A patch of protein surface that mixes greasy side chains with charged ones poses two problems at once. A binder has to cover the nonpolar parts closely enough to displace water, while leaving each nearby charge either a partner or a way out to solvent. The patch here belongs to sarcosine oxidase subunit gamma from an unclassified Sphingomonas, and the sequence used may be just one domain of it.

The target: MSETVGRIEPVVGAPFVGDGVTVALVPAAMRFNLRGSASDLAGFTVVPLPTRIGDVGESGGELAVMLGPDEWLLIGAVSGDGAGQPVSITEVSDRQVGFDVTGPLAAELLMSGCPLDLERMAVGRGTRTIYETVEIVVIKRAPDAFRVEVWRSFAPWLWAALAQA

The starting design, a 66-residue minibinder: HLSPAARAALEREIAPIVERVYDSVAILYGPDDPEALRHLEEFLRRWLRRPPDLDFDELERKYGRR

Backbone model:
């Protein structure tokens, strides 16, 4: 009924279950881009902030990936806005969408459009990369489990592309 | 085969993507990991879908980390 009143349901939202792989939309979560030093940022999150680019810190289902020398993507909560500190804490919760790609064929599915050797990628690593022409963050959470973060405007396209791969 | 002007336009369009991809290989595997670079080269060949007149040594020189 609601989809017939001038609103088209987003394609994103239903799990895709393929042969050996599941692609599922990650539930809504707080997301922040963190800029500064790890020591200055440490008091704003319970997640340990890694200090090697590409490492991932985790705490209680929350995570932070170091994307650059002064930059982390935090999927989790912060306590405060960083006012008066040499940091920048920018909420991106409504600007990014996450997918969990899991199963024995998860790496193979992502490698249809991602140039990284995801099979050799170490668990607990993540980076900015691409799926075809679209920038993503990929995080290997377990041998057969990846988190993919993408800007919200590309999420329906990425979902469709993965479902058809 | 592309004209020189069309090739130059294509290279400008893909440059940020190629730079991002070489950066991600360097972060995860190191700048000179031959298996990771082979995967990247195979991907670029498929992804571009045009006859491969691309010089991967030149692309690595321009956009790869040293």
């Amino acid at each position: 009924m609601s989809e017939t009143v001038g609103r088209i349901e987003p394609v994103v939202g239903a799990p895709f279950v393929g042969d050996g792989v599941t692609v599922a939309l990650v539930p809504a979560a707080m997301r922040f881009n963190l800029r500064g030093s790890a020591s200055d940022l440490a008091g704003f999150t319970v997640v340990p902030l890694p200090t090697r680019i590409g490492d991932v810190g985790e705490s209680g289902g929350e995570l932070a990936v170091m994307l650059g020398p002064d930059e982390w993507l935090l999927i989790g909560a912060v306590s405060g806005d960083g006012a008066g500190q040499p940091v920048s804490i920018t909420e991106v919760s409504d600007r990014q969408v996450g997918f969990d790609v899991t199963g024995p064929l998860a790496a193979e599915l992502l490698m249809s459009g991602c140039p990284l050797d995801l099979e050799r990628m170490a668990v607990g690593r993540g980076t900015r990369t691409i799926y075809e022409t679209v920038e993503i963050v990929v995080i290997k959470r377990a041998p057969d489990a990846f988190r993919v973060e993408v800007w919200r405007s590309f999420a329906p396209w990425l979902w469709a592309a993965l479902a058809q791969a | 085969h592309l004209s020189p002007a069309a090739r130059a336009a294509l290279e400008r369009e893909i440059a940020p993507i190629v730079e991002r991809v070489y950066d991600s290989v360097a972060i995860l595997y190191g700048p000179d990991d031959p298996e990771a670079l082979r995967h990247l080269e195979e991907f670029l060949r498929r992804w571009l879908r045009r006859p491969p007149d691309l010089d991967f040594d030149e692309l690595e020189r321009k956009y790869g980390r040293r």

Two binder helices face the site. In the first, Ile17, Val21 and Leu28 cover nonpolar target residues including Pro115, Leu116, Met121 and Ile130, while Arg20 pairs with the target's Glu135. The second brings in Phe43 and Trp47. The binder's Asp33 and Glu35 both form salt bridges with the target's Arg120. All structures and effects on binding here are computed estimates, and none has been tested by experiment. Each design edits the current lead, initially this starting sequence, and is compared with it.

The first design puts tryptophan in place of Glu35, in the second helix, and is a poorer predicted binder. Tryptophan still touches the target's Arg120 but cannot form a salt bridge with it. That pairing appears to be worth more than relief from the like charge of the target's nearby Asp117.

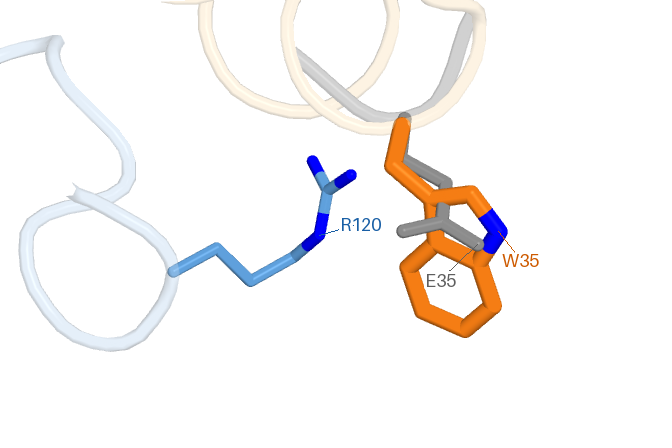
Tryptophan in place of Glu35 beside the target's Arg120, with the old side chain gray, the new one orange and target residues blue. Each close-up shows one of several predicted models, with close polar atoms joined by dashes; the discussion ignores those that don't recur across predictions.

Isoleucine in place of Leu28 and phenylalanine in place of Tyr29, both in the first helix, are together predicted to be advantageous. Ile28 keeps the target's Met121 and Thr127 but lets go of Leu116. Phe29 lies against Asp117, Arg120 and Met121 as tyrosine did, without the hydrogen bond to the Asp117 backbone. These contacts do not explain the gain, and neither edit can be credited alone. Both are carried forward in the current lead.

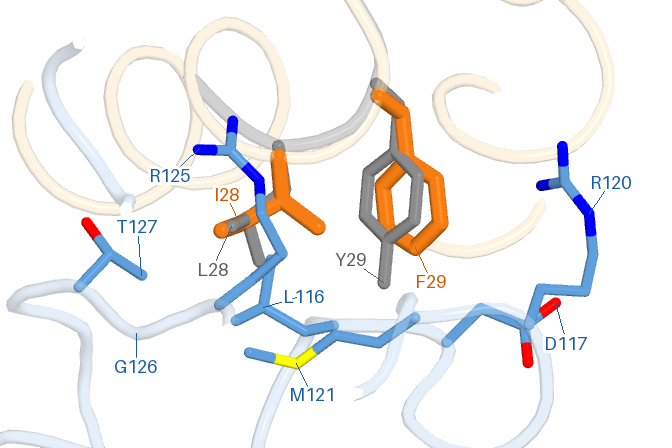
Isoleucine in place of Leu28 and phenylalanine in place of Tyr29, with target residues including Leu116, Asp117, Arg120, Met121 and Thr127.

With histidine in place of Arg20 and asparagine in place of Phe43, the design is a far poorer predicted binder. Arginine rested on the target's Arg128 and Thr129, whereas histidine only grazes Arg128 and Glu135. The phenylalanine ring spanned the target's Gly113, Cys114, Pro115 and Ile130, and the small, polar asparagine retains just Pro115. Both helices lose coverage, so either edit could be responsible.

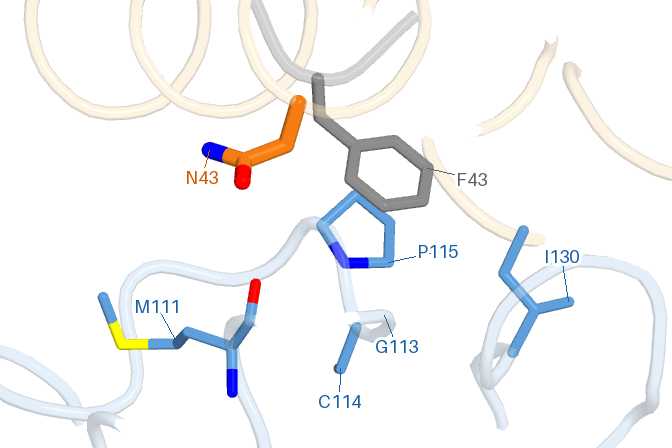
Asparagine in place of Phe43, with the target's Gly113, Cys114, Pro115 and Ile130.

Aspartate in place of Val21, combined with tyrosine in place of Asp33 in the loop between the helices, is predicted to be severely damaging. The binder can no longer be placed reliably on the target, so its new contacts are unknown. Plausibly, a charge is unwelcome where valine met the target's nonpolar Pro115 and Ile130, though tyrosine also removes a salt-bridge partner for Arg120.

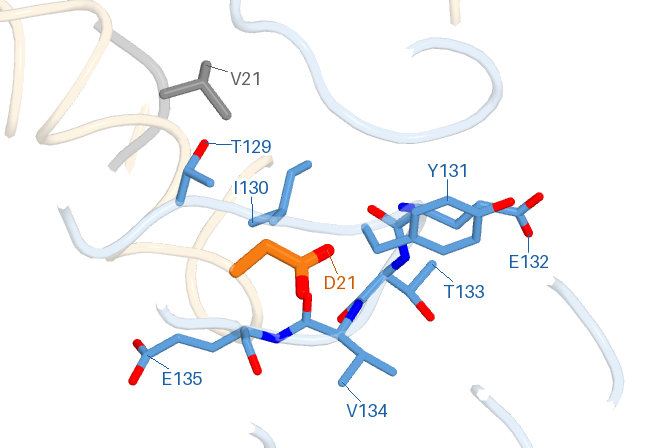
Aspartate in place of Val21, overlaid on the current lead's pose near the target's Thr129 through Glu135.

Tyrosine in place of Pro51, in the loop after the second helix, gives a much better predicted binder. Proline made no consistent contact, and tyrosine only brushes the target's Thr133, which hardly accounts for the gain. Elsewhere, the binder's Val25 now meets Leu116, Ile28 reaches Gly126 and Trp47 reaches Ile130. Replacing a rigid proline may let the helices settle more closely onto the site. This design becomes the current lead.

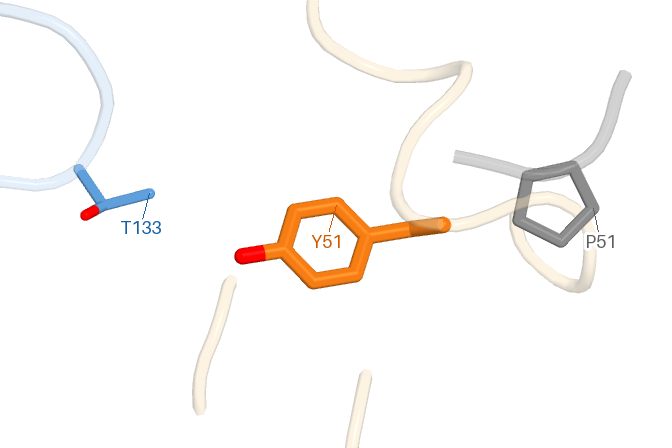
Tyrosine in place of Pro51 near the target's Thr133, with the earlier binder superimposed on the new pose.

Next comes isoleucine in place of Phe43, which is predicted to be harmful. It holds the target's Cys114 and Pro115 but loses Gly113 and Ile130. The binder's His39 gains a hydrogen bond to the Cys114 backbone, while Ser24 loses one to Thr129. Being nonpolar seems insufficient here, perhaps because a branched chain cannot lie along the target's backbone as a flat ring does.

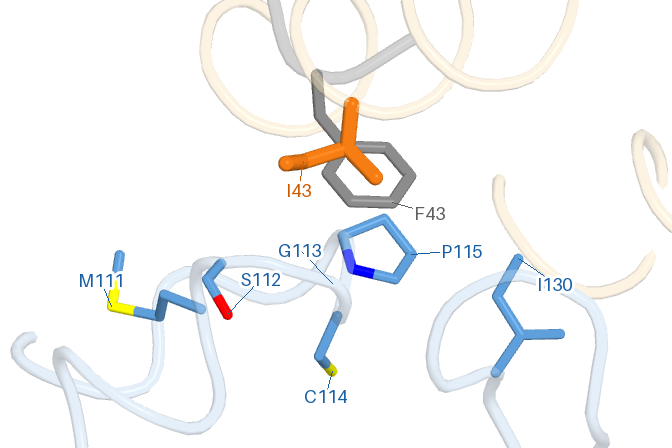
Isoleucine in place of Phe43, with the target's Met111 through Pro115 and Ile130.

A design with arginine in place of Ser24 and alanine in place of Asp33 is a poorer predicted binder. Serine, in the first helix, hydrogen-bonded to the target's Thr129, while arginine leans on Thr127 instead. Alanine gives up the salt bridge to the target's Arg120, and the binder's Arg20 loses its own to Glu135. A long side chain may be pushing the helix aside, but that effect cannot be separated from the missing aspartate.

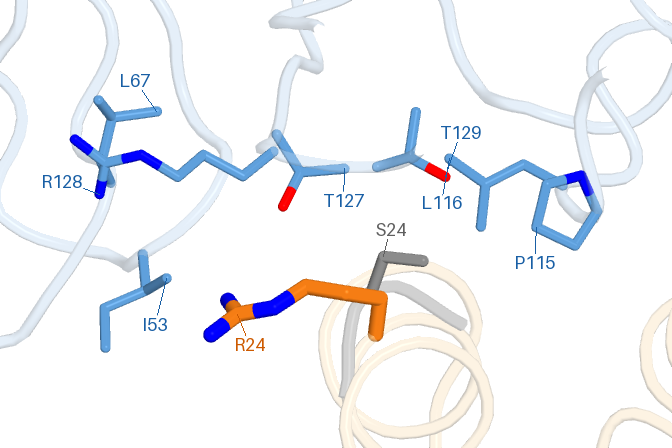
Arginine in place of Ser24, with target residues including Leu116, Thr127, Arg128 and Thr129.

Lysine in place of Arg20 is predicted to be tolerated, with no real change, and the current lead stays. Lysine keeps the salt bridge to the target's Glu135 and the contact with Thr129, while leaving the positively charged Arg128. Either long, basic side chain seems able to do this job.

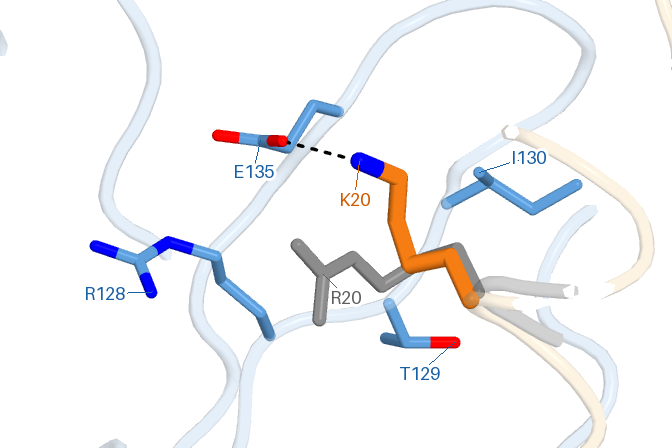
Lysine in place of Arg20, with the target's Arg128, Thr129, Ile130 and Glu135.

Pairing lysine in place of Ser24 with glutamate in place of Asp33 yields a much poorer predicted binder. Lysine trades the hydrogen bond to the target's Thr129 for bonds to Thr127 and the Arg128 backbone. Glutamate preserves the negative charge, yet scarcely reaches the target's Arg120, and the binder's Ile17 comes away from Ile130. The new hydrogen bonds apparently do not make up for the disturbed fit.

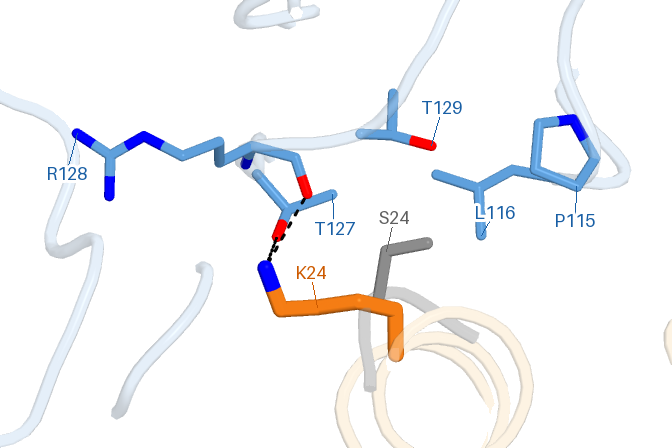
Lysine in place of Ser24, with target residues including Thr127, Arg128 and Thr129.

Leucine in place of Ser24 together with tyrosine in place of Val25 is predicted to be very harmful. No dependable binding arrangement emerges. In the current lead, these neighbors sit against the target's Thr129 and Leu116 respectively, and enlarging both may leave too little room for the first helix.

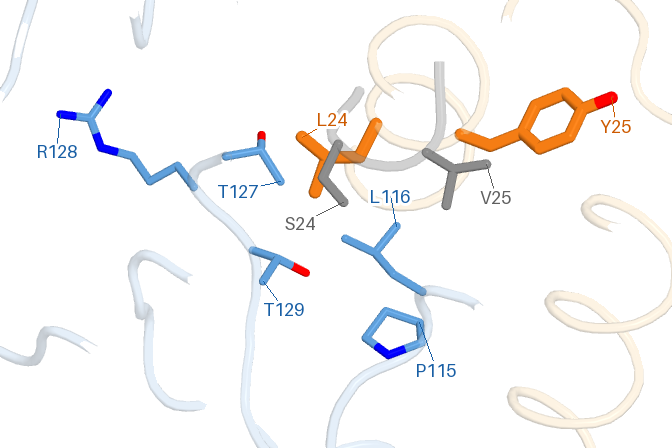
Leucine in place of Ser24 and tyrosine in place of Val25, with the target's Pro115, Leu116 and Thr127 through Thr129.

For threonine in place of Ile28 and asparagine in place of Trp47, the predicted effect is damaging. In the current lead, isoleucine touches the target's Leu116, Met121, Gly126 and Thr127, of which threonine keeps only Met121. Tryptophan lay against the target's Ile130 and Glu132 and hydrogen-bonded to the Glu132 backbone, while asparagine makes no lasting contact. Both edits shrink the covered surface, and they may share the cost.

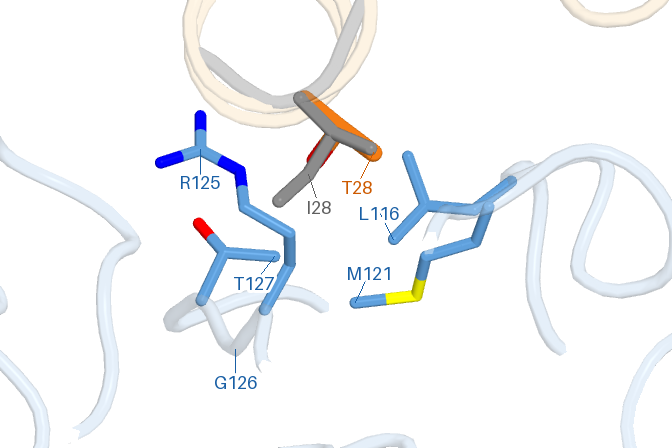
Threonine in place of Ile28, with the target's Leu116, Met121 and Arg125 through Thr127.

Arginine in place of Glu42, in the second helix, is predicted to be harmless but brings no gain, so it is not kept. Neither side chain engages the target consistently, which probably explains why even reversing the charge matters so little.

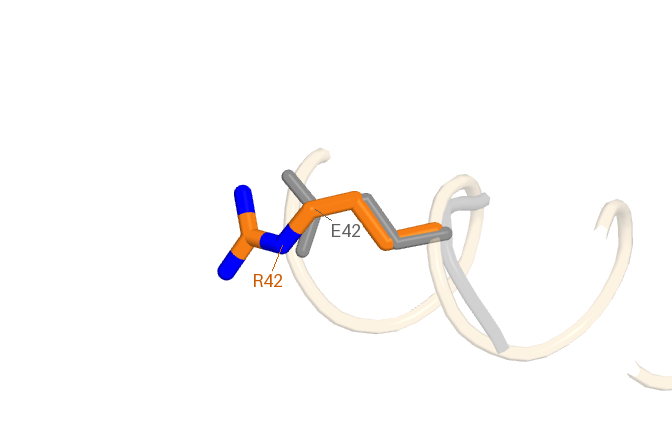
Arginine in place of Glu42, with no target residue near enough to be drawn.

The combination of isoleucine in place of Val21 and phenylalanine in place of Leu40 makes a poorer predicted binder. Isoleucine meets the same target residues as valine, Pro115 and Ile130. Leucine was only skimming Pro115, and phenylalanine finds no regular partner on the target. The added bulk buys little, although the contacts do not reveal why it hurts.

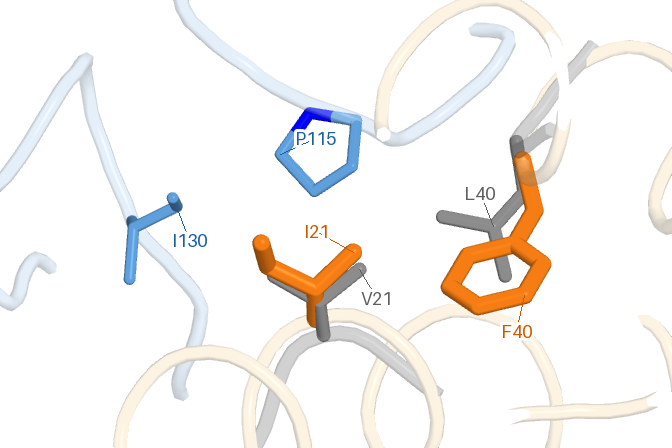
Isoleucine in place of Val21 and phenylalanine in place of Leu40, with the target's Pro115 and Ile130.

Glycine in place of Ser24 is predicted to be tolerated, leaving the design about level with the current lead, which is retained. The hydrogen bond to the target's Thr129 disappears, and glycine makes only glancing contact with Leu116, Thr127 and Arg128. That bond therefore looks dispensable. Set beside the arginine, lysine and leucine designs, this suggests that small size matters more, though each of those carried a second edit.

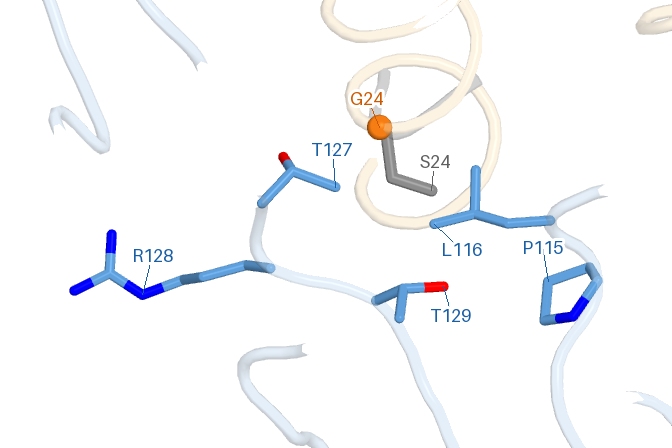
Glycine in place of Ser24, with the target's Pro115, Leu116 and Thr127 through Thr129.

With leucine in place of Ile28 and glutamate in place of Tyr51, the result is a far poorer predicted binder. Leucine, the starting residue, keeps the target's Leu116, Met121 and Thr127 but misses Gly126. Glutamate loses tyrosine's light touch on the target's Thr133, and the binder's Val25 leaves Leu116. Some contacts that arrived with Tyr51 are thus undone, though either edit could contribute.

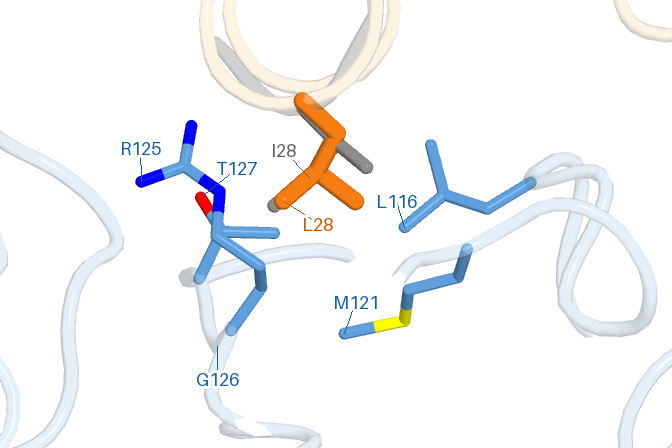
Leucine in place of Ile28, with the target's Leu116, Met121, Gly126 and Thr127.

Valine in place of Ser24 and leucine in place of Phe29 are jointly predicted to be highly damaging. Valine touches the target's Thr127 instead of Thr129. Leucine keeps the ring's partners, Asp117, Arg120 and Met121, and adds Leu116, but the binder's Arg20, Val25 and Ile28 all lose contact area. Even valine may be too bulky at position 24, although losing the aromatic ring could also matter.

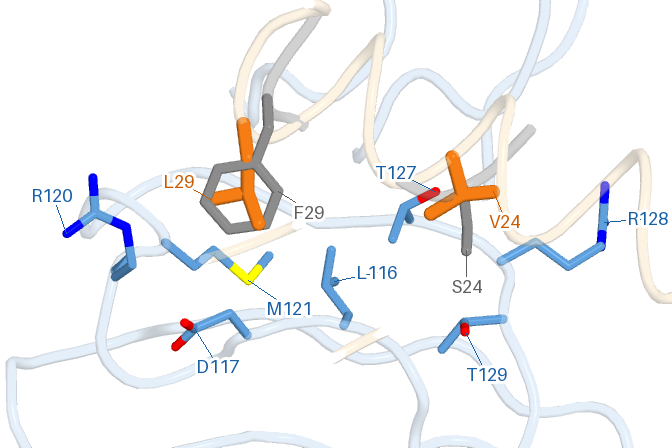
Valine in place of Ser24 and leucine in place of Phe29, with target residues including Leu116, Arg120, Met121 and Thr127.

Putting valine in place of Ile27, in the first helix, is predicted to be harmless, without displacing the current lead. Valine preserves both the contact with the target's Ile53 and the backbone hydrogen bond to Arg125. Isoleucine's extra carbon appears to contribute little.

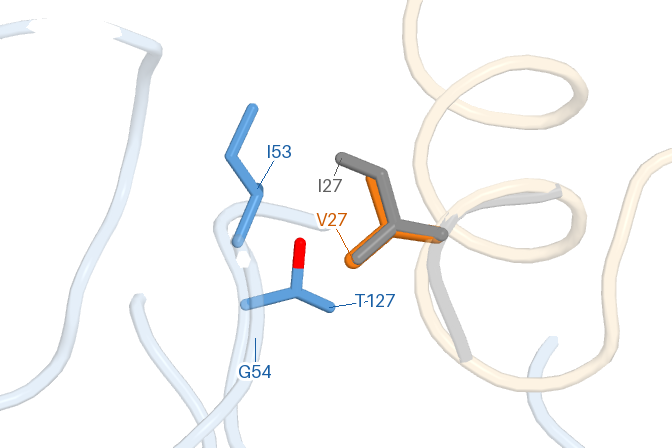
Valine in place of Ile27, with the target's Ile53, Gly54 and Thr127.

Histidine in place of Phe43 is predicted to be tolerated, with essentially no change, and is not carried forward. Its ring still lies along the target's Gly113, Cys114 and Pro115, though it misses Ile130. Isoleucine and asparagine missed Ile130 too, but they also lost Gly113. A flat ring covering this stretch therefore seems more important than a strongly nonpolar side chain.

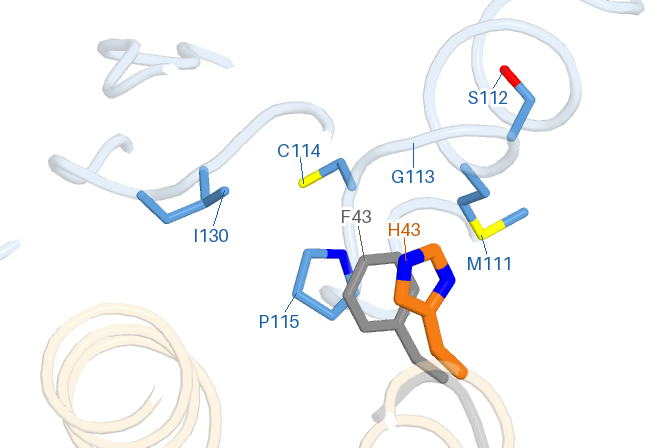
Histidine in place of Phe43, with the target's Met111 through Pro115 and Ile130.

A design carrying leucine in place of Ile28 and tyrosine in place of Arg50, at the end of the second helix, is a poorer predicted binder. Leucine again misses the target's Gly126, and tyrosine loses arginine's faint contact with Glu132 and Thr133. As in the other return to leucine, the binder's Ser24 parts from Thr129 and Val25 from Leu116, hinting that position 28 influences how the helix sits. The penalty is smaller here, with Tyr51 intact.

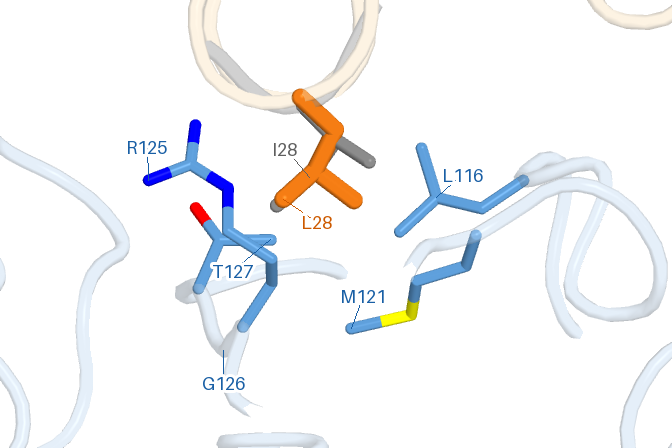
Leucine in place of Ile28, with the target's Leu116, Met121 and Arg125 through Thr127.

The best design overall carries isoleucine in place of Leu28, phenylalanine in place of Tyr29 and tyrosine in place of Pro51. It is a far better predicted binder than the start, with a confidently modeled interface.

Its sequence: HLSPAARAALEREIAPIVERVYDSVAIIFGPDDPEALRHLEEFLRRWLRRYPDLDFDELERKYGRR

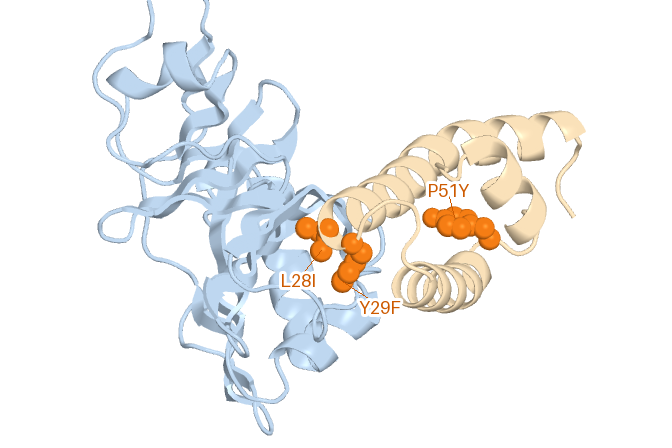
The final complex, with the target pale blue, the binder pale orange and the side chains that differ from the start as orange spheres.

On this target, the predictions favor a close-fitting, largely nonpolar first helix. Binder positions 17, 21 and 25 cover the target's Ile130, Pro115 and Leu116, Ile28 and Phe29 meet Met121, and either isoleucine or valine at 27 serves against Ile53. Position 24 does best small, as serine or glycine. In the second helix, the predictions favor a flat ring at 43 over the target's Gly113 through Pro115, and keeping Trp47 against Ile130 and Glu132. Tyrosine at 51, just beyond that helix, is predicted to be very helpful despite little direct contact.

Around this core, the favored charges are arginine or lysine at 20 for the target's Glu135, and Asp33 and Glu35 for its Arg120. The models argue against trading away the salt bridge at 35 or putting a branched chain at 43. Less certainly, because those edits came in pairs, they also discourage bulk at 24, a negative charge at 21 or 51, changes to Asp33, and small polar residues at 28, 43 or 47.